An arginine, with a charged tip for pairing with acids and a long stem for nonpolar groups to lean on, marks this binding site on histidinol-phosphate transaminase from Actinomycetota. The binder is an 86-residue minibinder. Every structure and binding effect described here is computed, and none is measured in a laboratory.

The target sequence is: MEARVARIAEERGRVAAALRDLPVDSWPSDANFILFRPRDRAADEVWGALLTHSVLIRNCADWDGLRGCLRVTIGTAEENDRFLHALKESL

The starting binder is: GLIILRVTGLMEPVTEEEVENDVKRLVEFLAKQRGKSYKYVKAIYDPYEDSFTISIGVPEELVKEIKETAMAFLRRNFGEPENLLN

A model of the two together, with the target as the first chain:
Amino acid sequence: MEARVARIAEERGRVAAALRDLPVDSWPSDANFILFRPRDRAADEVWGALLTHSVLIRNCADWDGLRGCLRVTIGTAEENDRFLHALKESL
Amino acid sequence: GLIILRVTGLMEPVTEEEVENDVKRLVEFLAKQRGKSYKYVKAIYDPYEDSFTISIGVPEELVKEIKETAMAFLRRNFGEPENLLN
């Protein structure tokens, strides 16, 4: 088993755990991304706020069955930390 | 103003519609922050090179900002972007 695959799974788990402490819904994932839905603020507003913090994630709000969802790709530990810090300020 | 970007090294299978809509959302948001509108966004998939070419029409004063942000967005989420115009 490659160390890179284990590291991605470890980071995915760490980001998922951090999301559970925030006012968002999130879904389990075996992929290199996590879907989440802000509970208290419109997804488009959160997405725009993240963008102004230079955190450039995908907006899935118009996808069938994913109204209000955003998608974060799991990156390096540093990228994931930047995402989490910016998200806390954007919710 | 015209921006043409090519994205290679795709991280996952995606459709023209997915790429085009994501880029439209980004470009629309950036233009609105400046009180402007974008003119068009078009994404075309090349199955021989497994790549996308993305054309973006915006007011000239927004070209630099939108190009830089779109390249960063594409690199974060889709693959490796290259600016085809100077």

In the starting model, that arginine, the target's Arg58, forms salt bridges with binder Glu12, Glu18 and Asp22, and Glu12 also reaches target Arg71. On the binder's first helix, Arg25 pairs with target Asp44 and Asp62, Leu26 meets target Leu51, and Phe29 covers target Trp47, Gly48, Leu51 and Thr52. On the second helix, Phe73 rests against target Leu56 and Phe78 against Arg58, while Arg76 and Asn77 hydrogen-bond to the target backbone at Thr73 and Leu56, respectively. Each variant is made from the best design so far, called the template.

Is the E12W, D22Y, R76Y variant affinity-enhancing, affinity-reducing or neutral? Strongly affinity-reducing, by prediction, so it is dropped. The binder can no longer be placed reliably. Aromatic rings replace the acids paired with target Arg58 and Arg71 and the arginine bonded to target Thr73, so lost polar contacts and added bulk are both plausible causes.

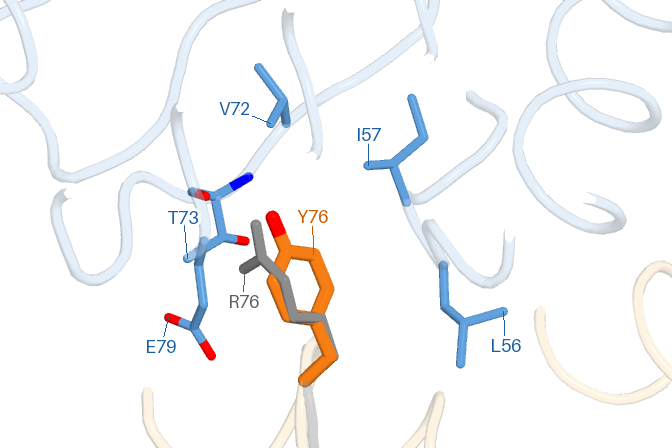
R76Y is laid onto the template's pose, with the old side chain gray, the new one orange, and target residues including Leu56, Thr73 and Glu79 blue. Only one of the repeated predictions is pictured each time, with dashes for its possible hydrogen bonds; some don't hold up in repeat predictions, and the text doesn't count them.

Can you order F78I without worrying about losing binding? Yes, predicted binding holds steady, though the template stays as it is. Isoleucine leans on target Arg58 as phenylalanine does, suggesting that a ring is unnecessary here. Binder Phe73 gains contact with Arg58, while Glu18 loses its salt bridge.

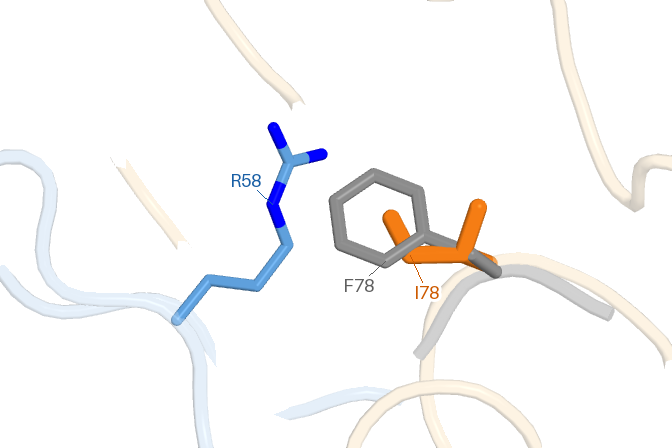
F78I is shown beside target Arg58.

Does the D22E, R25L, F29H variant retain, exceed or fall short of the template's binding? It is predicted to fall short and is set aside. Binder Glu22 still pairs with target Arg58, but Leu25, though touching target Asn59, cannot bridge to Asp44 or Asp62. The smaller, more polar His29 no longer reaches target Thr52. Any of these mutations could contribute.

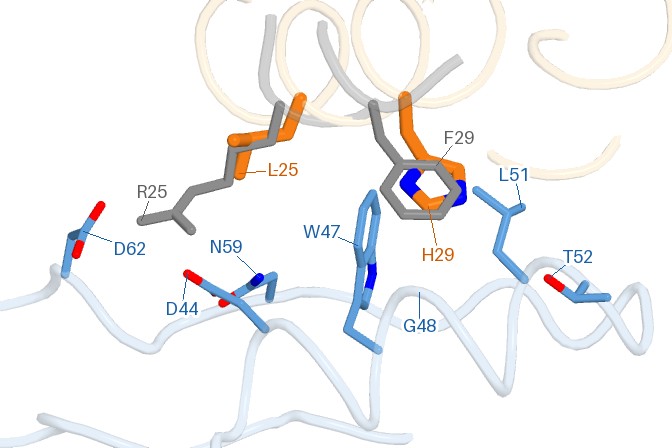
F29H and R25L are shown with target Asp44, Trp47, Leu51, Thr52, Asn59 and Asp62.

How would you classify P81V: enhancing, reducing or neutral? It enhances computed affinity and becomes the template. Neither proline nor valine at this strand position makes lasting contact with the target. Elsewhere, binder Phe73 picks up target Arg58 and binder Glu18 gives up its bridge. Valine generally suits strands better than proline, so the benefit may come through the binder's own fold.

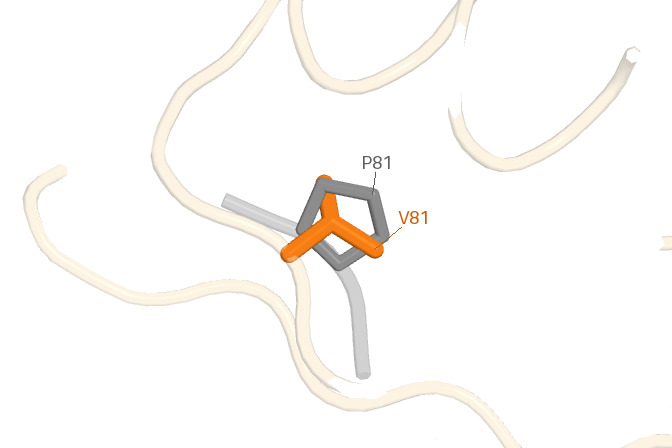
P81V is shown with no target residue near enough to draw.

Is F73W safe to order if you want to keep binding? No, predicted binding drops sharply, and Phe73 stays. Tryptophan keeps the contacts with target Leu56 and Arg58 and even adds a hydrogen bond to the backbone of Ile57. These contacts do not explain the loss, although the larger ring may be hard to accommodate.

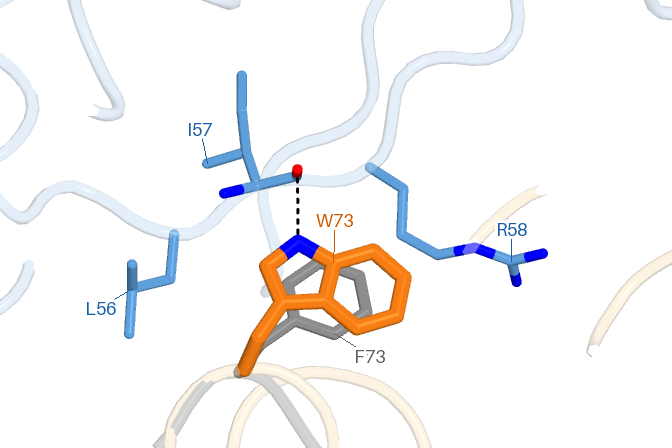
F73W is shown with target Leu56, Ile57 and Arg58.

Does E12I with F78L match, beat or trail the template? It trails far behind in modelled binding and is discarded. Binder Ile12 only grazes target Asn32, Arg58 and Arg71, where glutamate bridges to the arginines, and Leu78 has no lasting hold on Arg58. Losing the loop's charge is a likely cost, but its share cannot be separated from that of F78L.

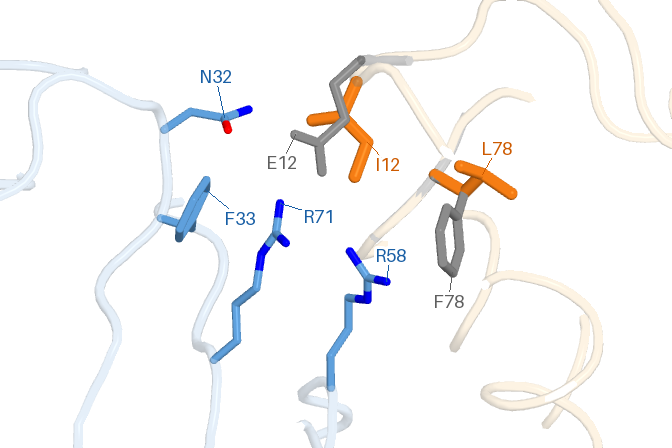
E12I and F78L are shown with target Asn32, Phe33, Arg58 and Arg71.

Do E20Q, S51T and N83L together raise affinity, lower it or leave it alone? They raise predicted affinity, and all three enter the template. Binder position 20 lies in the first helix, and 51 and 83 lie in strands. None engages the target steadily before or after, so the contacts leave this gain unexplained.

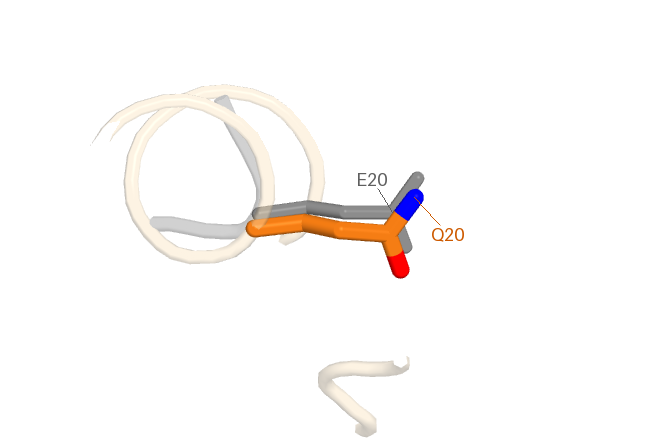
E20Q is shown with no target residue within drawing range.

Can you order L26R with T69R and expect to keep binding? No, computed binding falls steeply, and the pair is rejected. In the template, binder Leu26 sits against target Leu51, and Thr69, on the second helix, brushes target Leu56. The variant has no dependable docked structure, perhaps because long, charged side chains suit these leucines poorly.

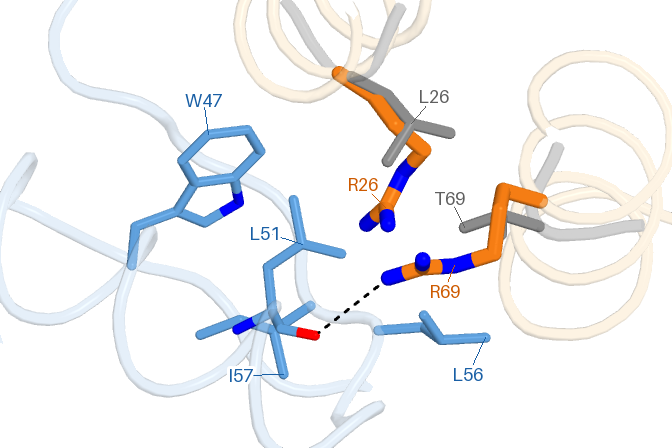
L26R and T69R are shown with target Trp47, Leu51, Leu56 and Ile57.

Does the E28K, F78I variant retain, exceed or fall short of the template's binding? It exceeds it in the prediction and becomes the template. Position 28, on the binder's first helix, has no regular target partner either way, and Ile78 keeps the contact with target Arg58. Binder Arg25 now also leans on target Trp47, and binder Arg76 on target Glu79. F78I alone is neutral in the starting design, which hints at a role for Lys28, but the template has since changed and neither mutation is isolated here.

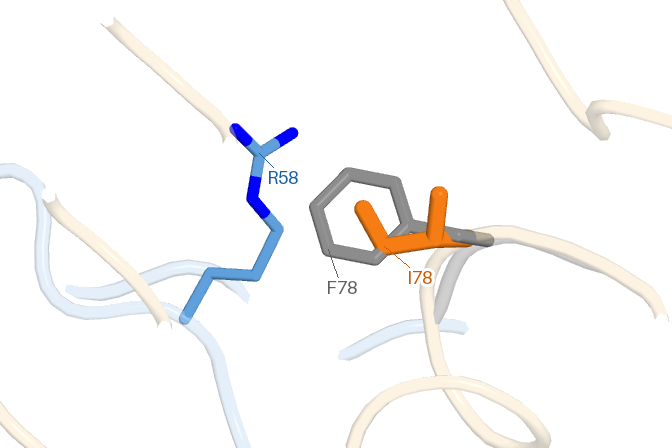
F78I is shown next to target Arg58.

Is the E18Q, R25I, R76E variant enhancing, reducing or neutral? It greatly reduces predicted affinity and is not kept. Binder Gln18 touches target Trp63, just as Glu18 now does. Ile25 still meets target Trp47 and Asn59 but loses the hydrogen bond to the Asn59 backbone and the bridge to Asp62. Binder Glu76 gives up target Thr73 and brings a negative charge close to target Glu79. Lost bonds and repulsion may both contribute.

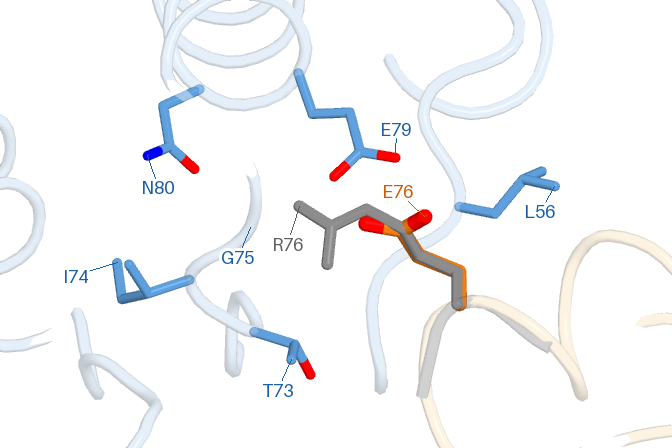
R76E is shown with target residues including Thr73, Glu79 and Asn80.

Could you order Q33R without sacrificing binding? Yes, binding is expected to stay about level, and the template is unchanged. Gln33, on the binder's first helix, has no stable target contact, and arginine only skims target Thr52, apparently too lightly to matter.

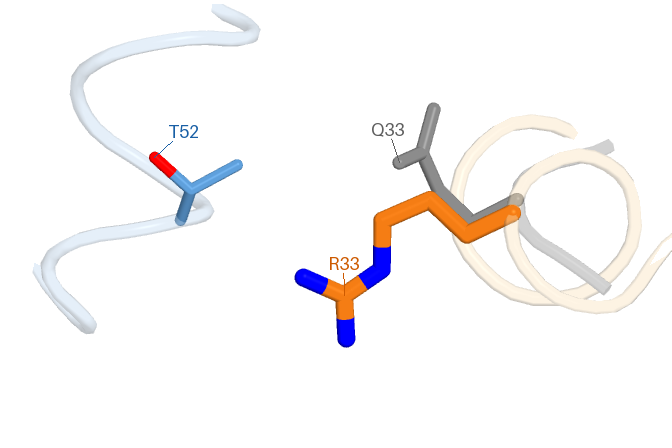
Q33R is shown near target Thr52.

Does E12R with F73W equal, surpass or fall below the template? Its predicted binding falls far below, so neither mutation is adopted. No trustworthy bound arrangement emerges. Binder Arg12 would put a positive charge where glutamate pairs with target Arg58 and Arg71, but F73W is already damaging alone, so the loss cannot be pinned on charge reversal.

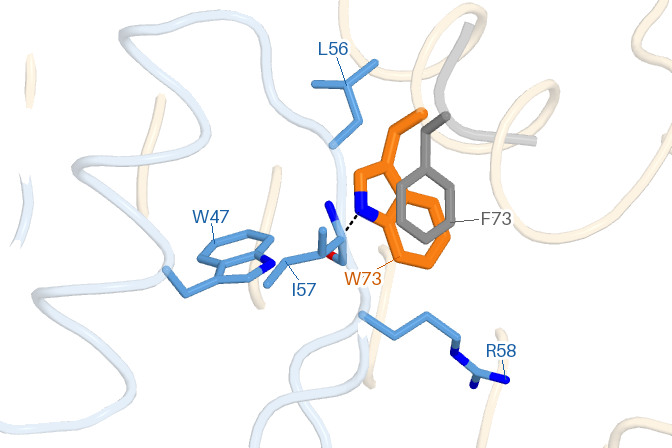
F73W is shown with target Trp47, Leu56, Ile57 and Arg58.

Would you call E49S affinity-enhancing, affinity-reducing or neutral? Neutral, as computed, and Glu49 stays. This binder loop position makes no persistent target contact with either side chain, which fits the lack of effect.

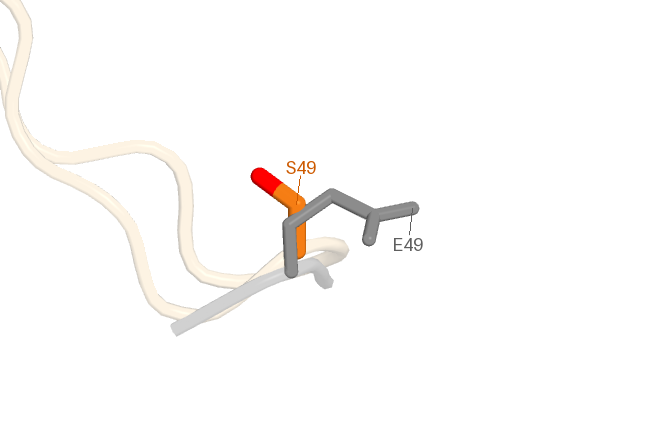
E49S is shown with no target residue close enough to include.

Can you order V14E with I78Q without risking binding? No, binding is predicted to drop, and the template stands. In the binder's loop, Glu14 turns valine's glancing contact with target Arg58 into a salt bridge, but the polar Gln78 hardly reaches that arginine. Binder Glu18, Phe73 and Arg76 also lose their contacts with target Trp63, Arg58 and Glu79, respectively. The new bridge seems not to repay the lost packing.

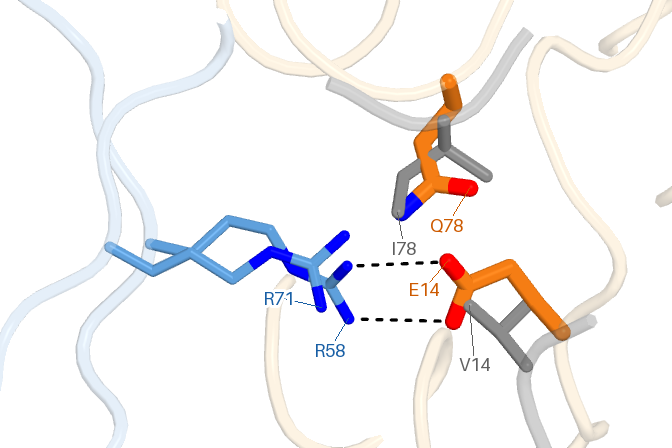
V14E and I78Q are shown with target Arg58 and Arg71.

Does the E18Q, D22N variant keep, improve on or fall short of the template's binding? It falls far short in the model and is dropped, with its placement on the target uncertain. Both mutations preserve size while removing negative charge. Binder Glu18 rests on target Trp63, whereas Asp22 pairs with target Arg58, so that salt bridge is the likelier loss, though neither mutation is tested alone.

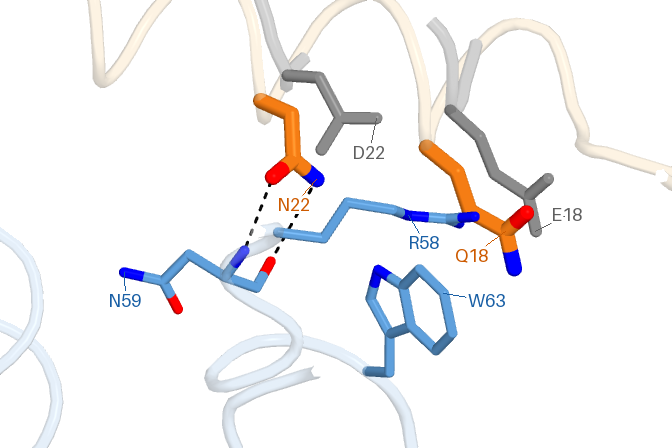
D22N and E18Q are shown with target Arg58, Asn59 and Trp63.

Does E12R with E18K enhance affinity, reduce it or make no difference? It reduces predicted affinity severely and is not carried forward. The model finds no convincing way to seat the binder. Positive residues replace the acid paired with target Arg58 and Arg71 and the acid beside target Trp63, so repulsion from the arginines is a reasonable inference.

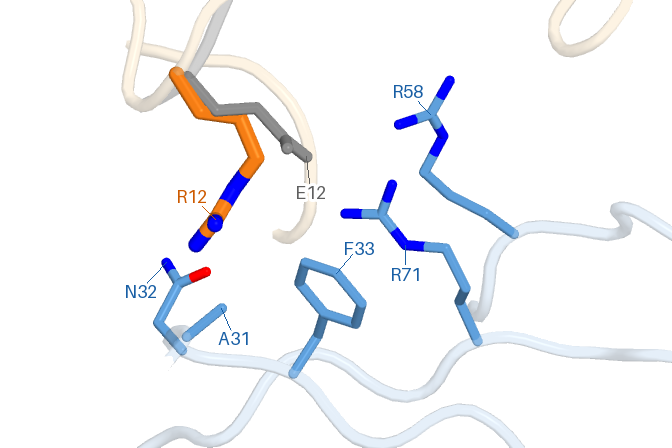
E12R is laid onto the template's pose near target Asn32, Phe33, Arg58 and Arg71.

Can you order G9E without worrying about binding? Yes, modelled binding holds about steady, and the template keeps Gly9. Neither residue at this loop position settles against the target, suggesting that extra negative charge does little without a partner.

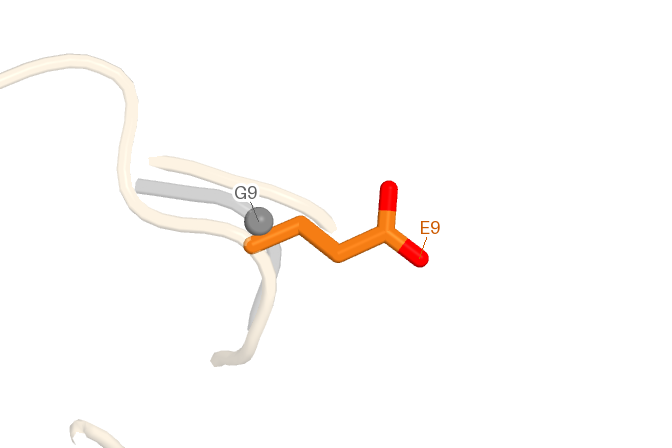
G9E is shown with no target residue near enough to appear.

The best design is therefore the template carrying E20Q, E28K, S51T, F78I, P81V and N83L. It is predicted to bind far better than the start, and its interface is modelled with confidence.

Its sequence is: GLIILRVTGLMEPVTEEEVQNDVKRLVKFLAKQRGKSYKYVKAIYDPYEDTFTISIGVPEELVKEIKETAMAFLRRNIGEVELLLN

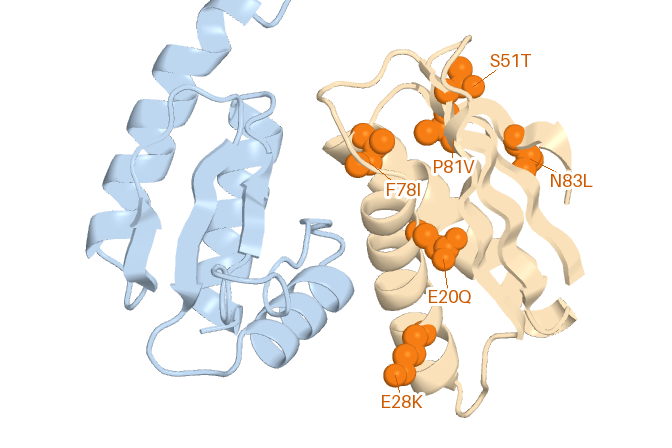
The whole final complex shows the target in pale blue and the binder in pale orange, with side chains that differ from the start as orange spheres.

The predictions favor a binder that meets target Arg58 with both charge and packing: acids at binder positions 12 and 22, the first also reaching target Arg71, with phenylalanine at 73 and isoleucine or phenylalanine at 78. They favor keeping binder Arg25 for target Asn59 and Asp62, binder Arg76 for target Thr73 and Glu79, and the nonpolar Leu26 and Phe29 over the patch around target Leu51. Most of these preferences are inferred from combined mutations, and binder Asn77, which hydrogen-bonds to target Leu56 and Thr73, is never varied.

They disfavor tryptophan at binder position 73, along with variants that remove or reverse the charges facing the target's arginines, put arginines against its leucines, bring an acid to position 76, or place leucine or glutamine at 78. Every predicted gain keeps the chemistry of the main contacts and includes a mutation at a position with no lasting target contact, so the rest of the binder deserves attention too.